The target is a Knr4/Smi1-like domain-containing protein from Streptosporangiaceae.

Target sequence: MGLDLPPSYRQFLLFADGWGAEDDEACIRSVATVGWLRDLEPRLAEAFRPDGETPRSVPDDLYFVYGKEQDCIDLREEYVPDTLLVGHWNDGVTLLNPHVKTPEGEWEAWFLAPWLPGANRYVSFWELMKNDF

Starting minibinder sequence: ETFLLELKGYTFEFRRREEDGEIVYSVRVLDAPDAEELERLEELRSYRVPVGKLSRLSDDAVEERIARWIARFFLAFIR

Predicted complex (target, then binder):
């Protein structure tokens, strides 16, 4: 593996090395099965890769709004291909975003799904688990 | 209401309707880069978007982003 995982996800793996099977309706991937979106779901990663006509990136004052005031459509889609795939729920995916990190080493966490145009964004994996699970 | 979207060489048809506080998008592929792929993509799929989750849904630019979002997932999961 060789990944330097965010602290909250690492703590989860120490208590439960994954949850559910990868072909189940829902799962959180184990240290053996976690990987980059571009490697594990290349069609999804490629679907979000910029194609030259991509709209301008979401400004900081819209993007860095977390909690109840967040608008899910204010997602920087250009970040999607280079995220860590750590789980899924039906056709939705749980991702960790290395483009946005806290000083403590947490990566921004996302849940993306076709029924949720945009993403639920969280400051860390732990915050995502508290709010989505 | 019906509208078209072109993305990644595909032409999608979206049909929008409102049901019980949700916007339902019915999506199918009308044209694809590969004719054999088009035959495999004939399935119609529906996606439900809760109205309360989208503060700016009435903006046409926002609806185009939603449609592109749905189309990307459609392409990722249709095999």
């Amino acid at each position: 593996m060789g990944l330097d995982l965010p602290p909250s996800y690492r703590q989860f793996l120490l208590f439960a090395d994954g949850w559910g099977a990868e072909d189940d309706e829902a799962c959180i991937r184990s240290v053996a099965t976690v990987g980059w979106l571009r490697d594990l779901e290349p069609r999804l990663a490629e679907a979000f890769r910029p194609d030259g006509e991509t709209p301008r990136s979401v400004p900081d004052d819209l993007y860095f709004v977390y909690g109840k005031e967040q608008d899910c459509i204010d997602l920087r889609e250009e970040y999607v291909p280079d995220t860590l795939l750590v789980g899924h729920w039906n056709d939705g995916v749980t991702l960790l975003n290395p483009h946005v990190k806290t000083p403590e080493g947490e990566w921004e966490a996302w849940f993306l799904a076709p029924w949720l145009p945009g993403a639920n964004r969280y400051v860390s994996f732990w915050e995502l688990m508290k709010n989505d699970f | 209401e019906t509208f078209l979207l072109e993305l990644k060489g595909y032409t999608f048809e979206f049909r929008r309707r409102e049901e019980d506080g949700e916007i339902v998008y019915s999506v199918r592929v009308l044209d694809a880069p590969d004719a054999e792929e088009l035959e495999r993509l004939e399935e119609l799929r529906s996606y439900r978007v809760p109205v309360g989750k989208l503060s700016r849904l009435s903006d046409d630019a926002v609806e185009e982003r939603i449609a592109r979002w749905i189309a990307r997932f459609f392409l990722a999961f249709i095999r």

Every structure here, and every gain, loss or tie in binding, is computed rather than measured.

Step 1. What is the expected binding outcome of R48F+L54I+R79Q in the binder?

Result: Probably unchanged binding. Binder position 48 only grazes target W115 with either side chain. In a loop, I54 settles against target P117, but binder V49 loses its hold there. Q79 removes a positive charge near target R43, with no evident net benefit. The starting design remains the baseline.

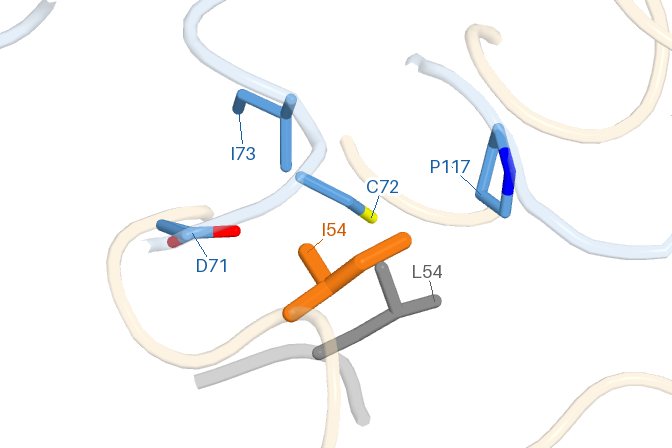
L54I near target I73 and P117, with the old side chain gray, the new one orange and target residues blue. Each close-up shows one of several predicted models, with close polar atoms joined by dashes; only those that persist from model to model count as bonds in the text.

Step 2. How would Y47R+S55N+R72W change the binder's predicted engagement with the target?

Result: It weakens engagement. In the baseline, Y47 rests on target P114 and S55 hydrogen-bonds to target D71. R72, in helix 2, lies against target A47 and F48 and forms a salt bridge with target E77, which tryptophan cannot do. The variant has no reliable pose, so the cause is uncertain, and it is dropped.

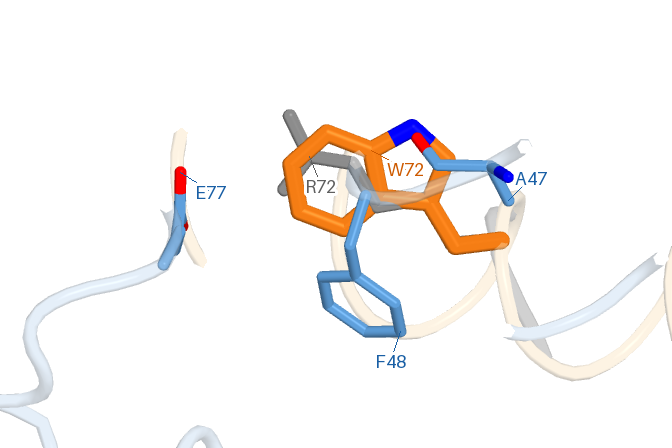
R72W beside target A47, F48 and E77.

Step 3. Is predicted binding impaired by I70R+R79Y?

Result: Yes, impaired. The binder's I70 sits at the edge of target P114, and R79 is near target R43. A charged arginine may suit the proline's nonpolar surface poorly, but with no dependable pose, neither mutation can be singled out. Neither is kept.

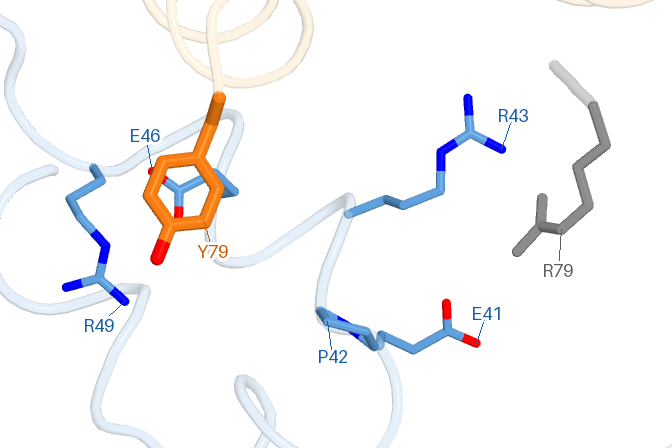
R79Y, overlaid on the baseline pose, near target E41 and R43.

Step 4. Does R48L+R68H improve predicted binding?

Result: No, it's roughly neutral. L48, on strand 4, skims target W115 as arginine did, and helix position 68 has no lasting contact before or after. Binder Y47 gains contacts with target D91 and W115, while V49 and W69 give some up. The baseline stands.

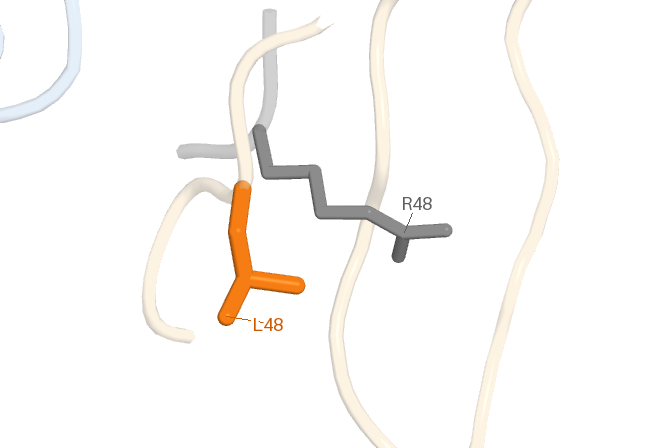
R48L, with no target residue close enough to draw.

Step 5. What's the predicted effect of L54H+R72I+R79M on binding?

Result: Neutral. I72 still leans on target A47 but gives up arginine's hydrogen bond to that backbone, its contact with target F48 and its salt bridge to target E77. H54 merely brushes target D71, and M79's backbone hydrogen-bonds to target R43. The E77 bridge therefore looks dispensable, at least in this combination. Nothing is carried forward.

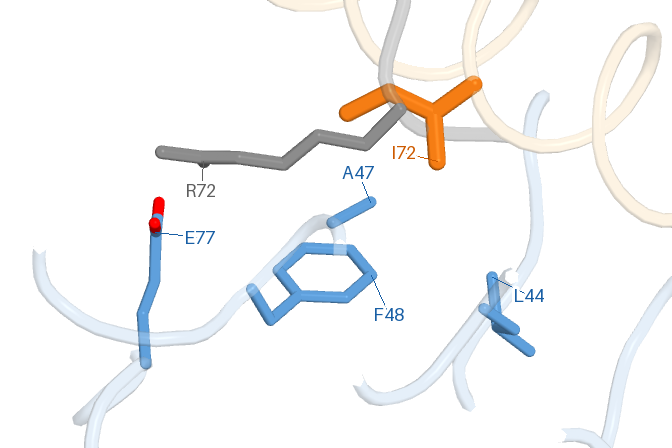
R72I among target L44, A47, F48 and E77.

Step 6. Were the binder to carry Y47F+R65M+R72F, how would it fare against the baseline?

Result: Likely worse, and the model cannot place it with confidence. Y47F removes a hydroxyl from the ring that meets target P114. Methionine cannot reproduce R65's side-chain hydrogen bond to the target I73 backbone or its salt bridge to target E77, and R72F removes E77's other partner. Both aromatics tried at 72 appear in weaker designs while isoleucine was tolerated, hinting that a large ring fits badly. The baseline stays.

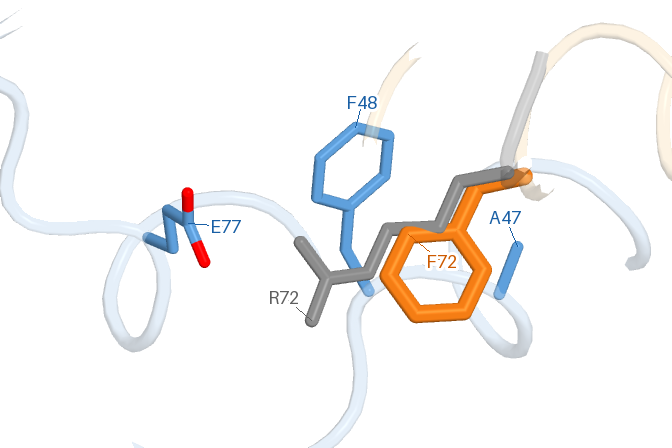
R72F, overlaid on the baseline pose, beside target A47, F48 and E77.

Step 7. What is the expected binding outcome of R45L+L75F+A76F?

Result: Probably diminished binding. R45L removes the charge that pairs with target D91. Near the end of helix 2, L75 grazes target R43 and the small A76 nestles against target R43 and L44. Two phenylalanines may crowd that spot, though no trustworthy pose confirms it. The mutations are discarded.

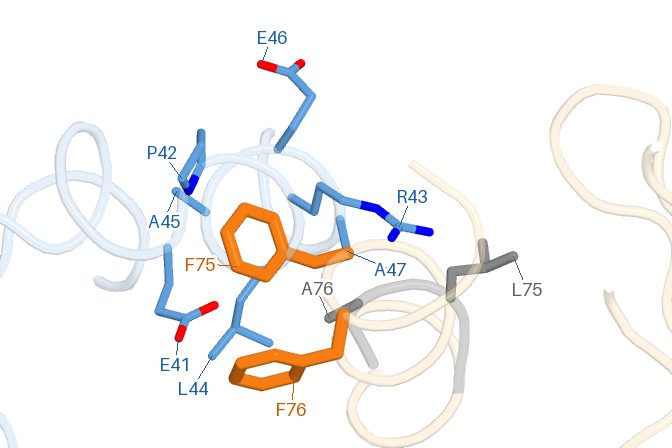
L75F+A76F, overlaid on the baseline pose, near target R43, L44 and A47.

Step 8. How would R48L+V62Q+A76I change predicted engagement?

Result: It leaves engagement about unchanged, a doubtful tie because the variant's pose is unresolved. R48 was peripheral, V62Q makes a nonpolar contact with target I73 polar, and A76I adds bulk by target R43 and L44. The contacts don't explain why this is tolerated, and the baseline holds.

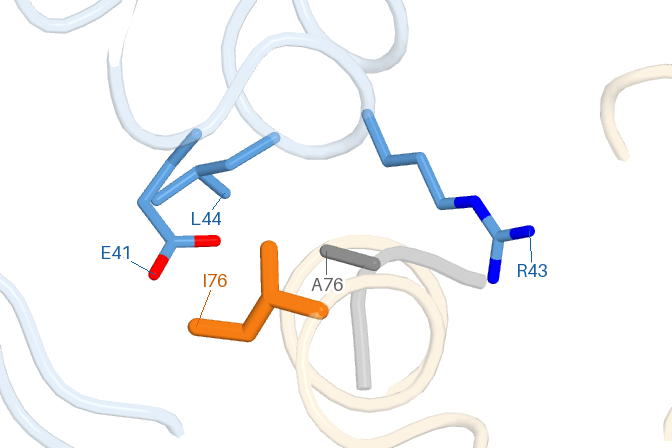
A76I near target E41, R43 and L44.

Step 9. Is predicted binding impaired by R45A+V62D+A76L?

Result: Yes, and no convincing pose emerges. The binder loses the arginine that pairs with target D91 and again grows at 76. Aspartate at 62 also puts a charge where valine met target I73, in a loop already carrying the acidic D71 and D74. That could cost more than neutral glutamine did, but the effects cannot be separated. None is retained.

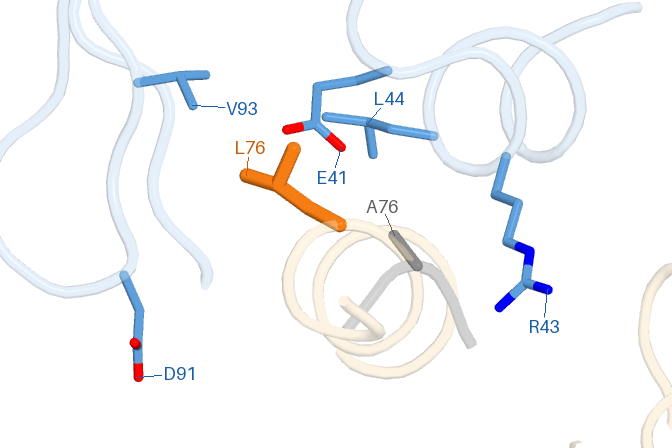
A76L near target R43, L44 and V93.

Step 10. Does V49P+L75E improve predicted binding?

Result: No, it makes little difference. On strand 4, proline trades valine's packing against target P117 for glancing contact with target W115 and P117. E75 could in principle pair with target R43, but it stays as marginal as leucine was. The baseline is unchanged.

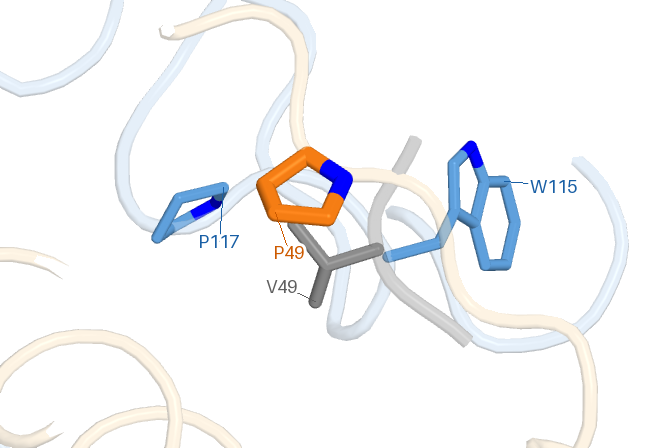
V49P beside target W115 and P117.

Step 11. How is R56I+F77L+I78V predicted to affect binding?

Result: Neutral. Replacing the loop residue R56 removes its salt bridges to target D71 and D74, and isoleucine finds no substitute. In the binder's tail, L77 meets target D91 as phenylalanine did, and position 78 remains uninvolved. The lost bridges may contribute little, or a new hydrogen bond from binder Y47 to target D91 may compensate. The baseline stays.

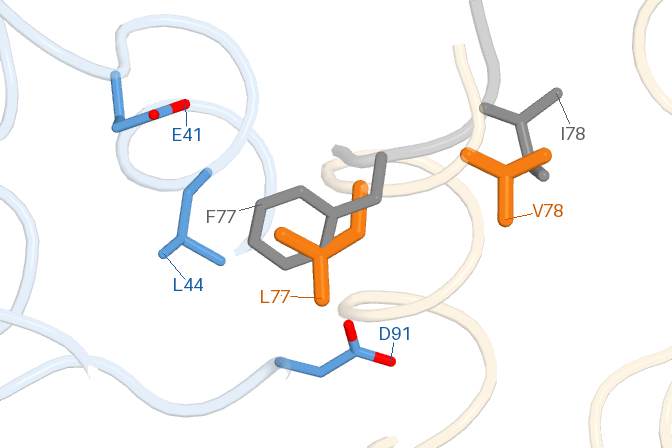
F77L+I78V near target E41, L44 and D91.

Step 12. With R56A+R65K+I66V, how would the binder fare against the baseline?

Result: Likely on par. A56 also lets go of target D71 and D74, further suggesting that those bridges are optional. The helix mutations are conservative: K65 keeps the hydrogen bond to the target I73 backbone, though not the bridge to target E77, and the shorter V66 still reaches target P117. These are not adopted.

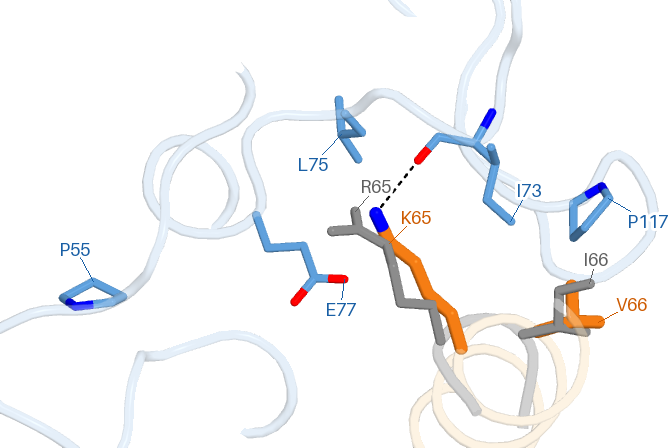
R65K+I66V near target I73, E77 and P117.

Step 13. What binding outcome is expected from L7F+F77M?

Result: Probably unchanged binding. Position 7, on strand 1, swaps a faint contact with target D51 for one with target A47, and M77 takes over the packing on target D91. Binder R45's salt bridge to D91 disappears without apparent cost, so its loss alone may not explain steps 7 and 9. The baseline carries on.

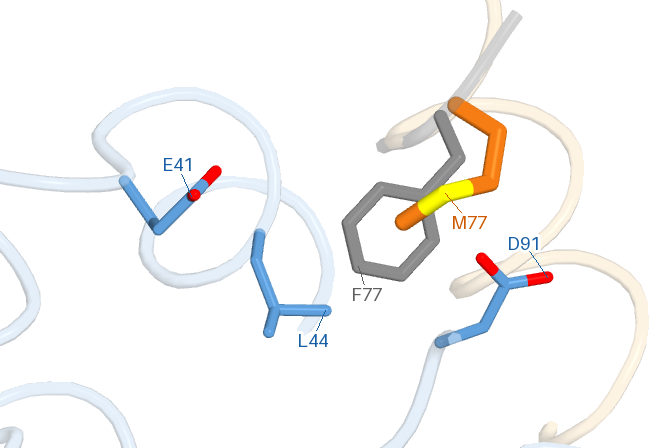
F77M near target E41, L44 and D91.

Step 14. How would R68D+F73L+A76L change predicted engagement?

Result: It weakens engagement. R68 had no stable contact, but F73 fills a hydrophobic patch formed by target L44, F48, L112, A113 and P114. Leucine plausibly covers less of it, and position 76 is enlarged as well. Without a credible pose this remains inference, and the variant is set aside.

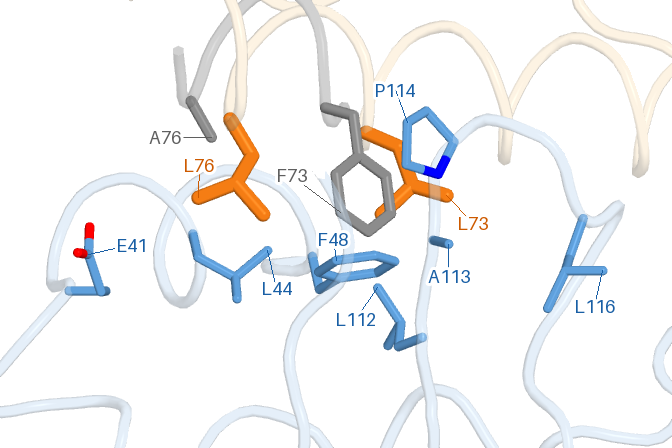
F73L+A76L against target L44, F48, L112 and P114.

Step 15. Is predicted binding impaired by A61E+W69N?

Result: Not at all; it's greatly enhanced. In helix 2, W69 lay across target F48, L75, L112, P117 and G118 and hydrogen-bonded to the backbone of target A113 and L116. The much smaller N69 keeps that bonding, extends it to the target G118 backbone, and packs against target F48 and P114. An amide can both donate and accept hydrogen bonds, which may suit this loop's exposed backbone better than an indole does.

Position 61 makes no steady contact with either side chain, so N69 is the likelier cause, though it is never tested alone. Elsewhere, binder V49 moves from target P117 to W115, and binder R56 gains contact with target L62. This becomes the baseline.

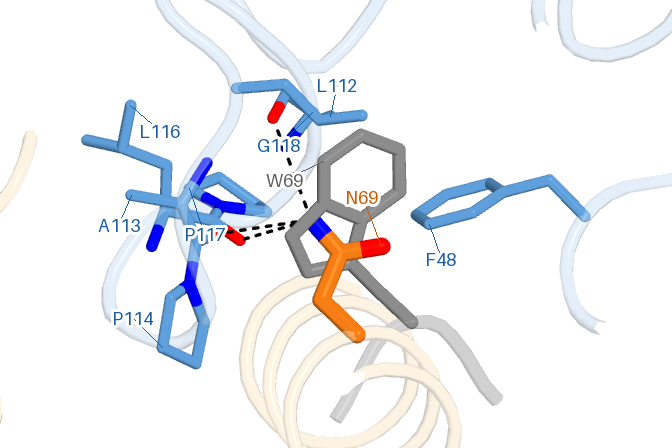
W69N beside target F48 and the stretch from L112 to G118.

Step 16. Does I66M+R79I improve predicted binding?

Result: No, it makes binding worse. I66 sat on target P117, and the longer methionine spreads onto target W115 and L116 too. Meanwhile binder R65 loses its packing on P117, and N69 its packing on target P114. Since valine was tolerated at 66, the extra length may disturb these neighbors, although I79, which only skims target R43, could share the blame. Both mutations are dropped.

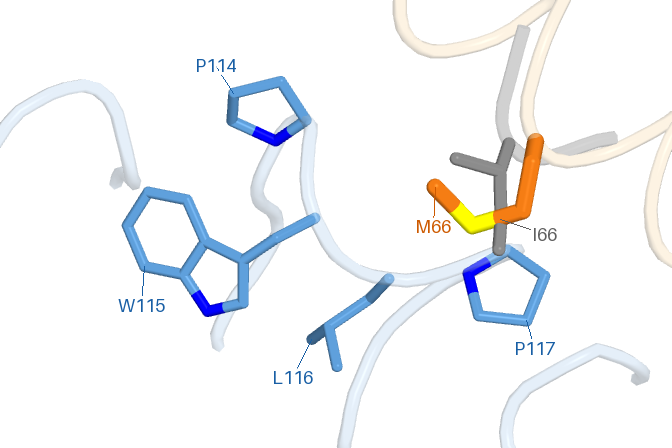
I66M against target P114, W115, L116 and P117.

Step 17. What's the predicted effect of K53N+F77Y+I78G?

Result: Positive. In the binder loop, K53 only brushed target L116 and P117, whereas the shorter N53 sits against P117. Position 77 has no steady contact in this baseline and gains none as tyrosine, while G78 just reaches target R43. Binder R56 regains a salt bridge to target D71 lost in step 15, and binder R40 packs on target R43 despite their like charges. Closer packing at P117 may help, but no mutation is isolated. All three are kept.

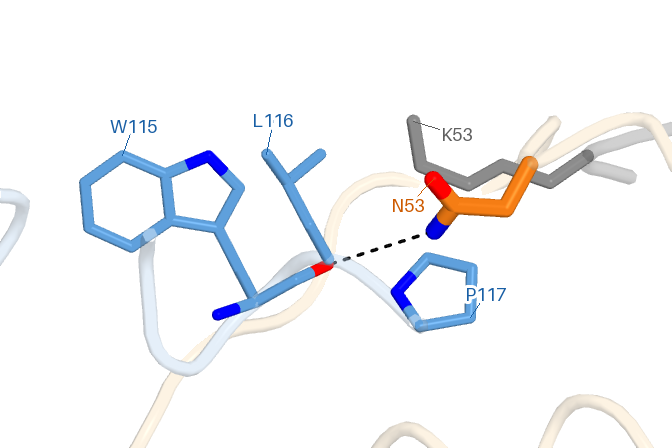
K53N near target W115, L116 and P117.

The best design overall carries K53N+A61E+W69N+F77Y+I78G. It is predicted to bind far better than the starting design, with a confidently modelled interface.

Final sequence: ETFLLELKGYTFEFRRREEDGEIVYSVRVLDAPDAEELERLEELRSYRVPVGNLSRLSDDEVEERIARNIARFFLAYGR

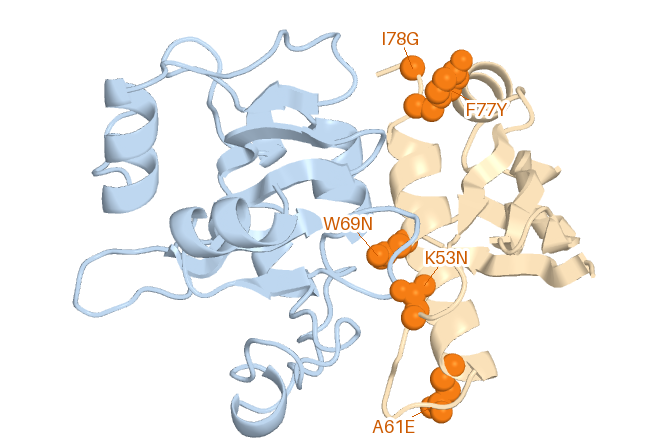
The final complex, with the target pale blue, the binder pale orange and the changed side chains as orange spheres.

So what does this target want? The predictions favor a binder whose helix 2 combines hydrophobic packing with hydrogen bonds to the target's backbone. That means a small amide at 69 for the backbone of target A113, L116 and G118, and an aromatic at 73 for the patch around target L44, F48 and L112. Compact side chains at binder positions 53, 62 and 66 suit target P117, while binder Y47 and I70 cover target P114, and binder V49 and P50 meet target W115.

Binder R56 and R72 complement the target's acidic D71, D74 and E77, but their salt bridges appear individually expendable. Binder positions 48 and 77 tolerate several side chains.

The predictions lean against aromatics at 72, leucine at 73, methionine at 66, charges at 62 or 70, and leucine or phenylalanine at 76, where alanine is the safer choice. Each was tested only alongside other mutations, so these are cautions rather than firm rules.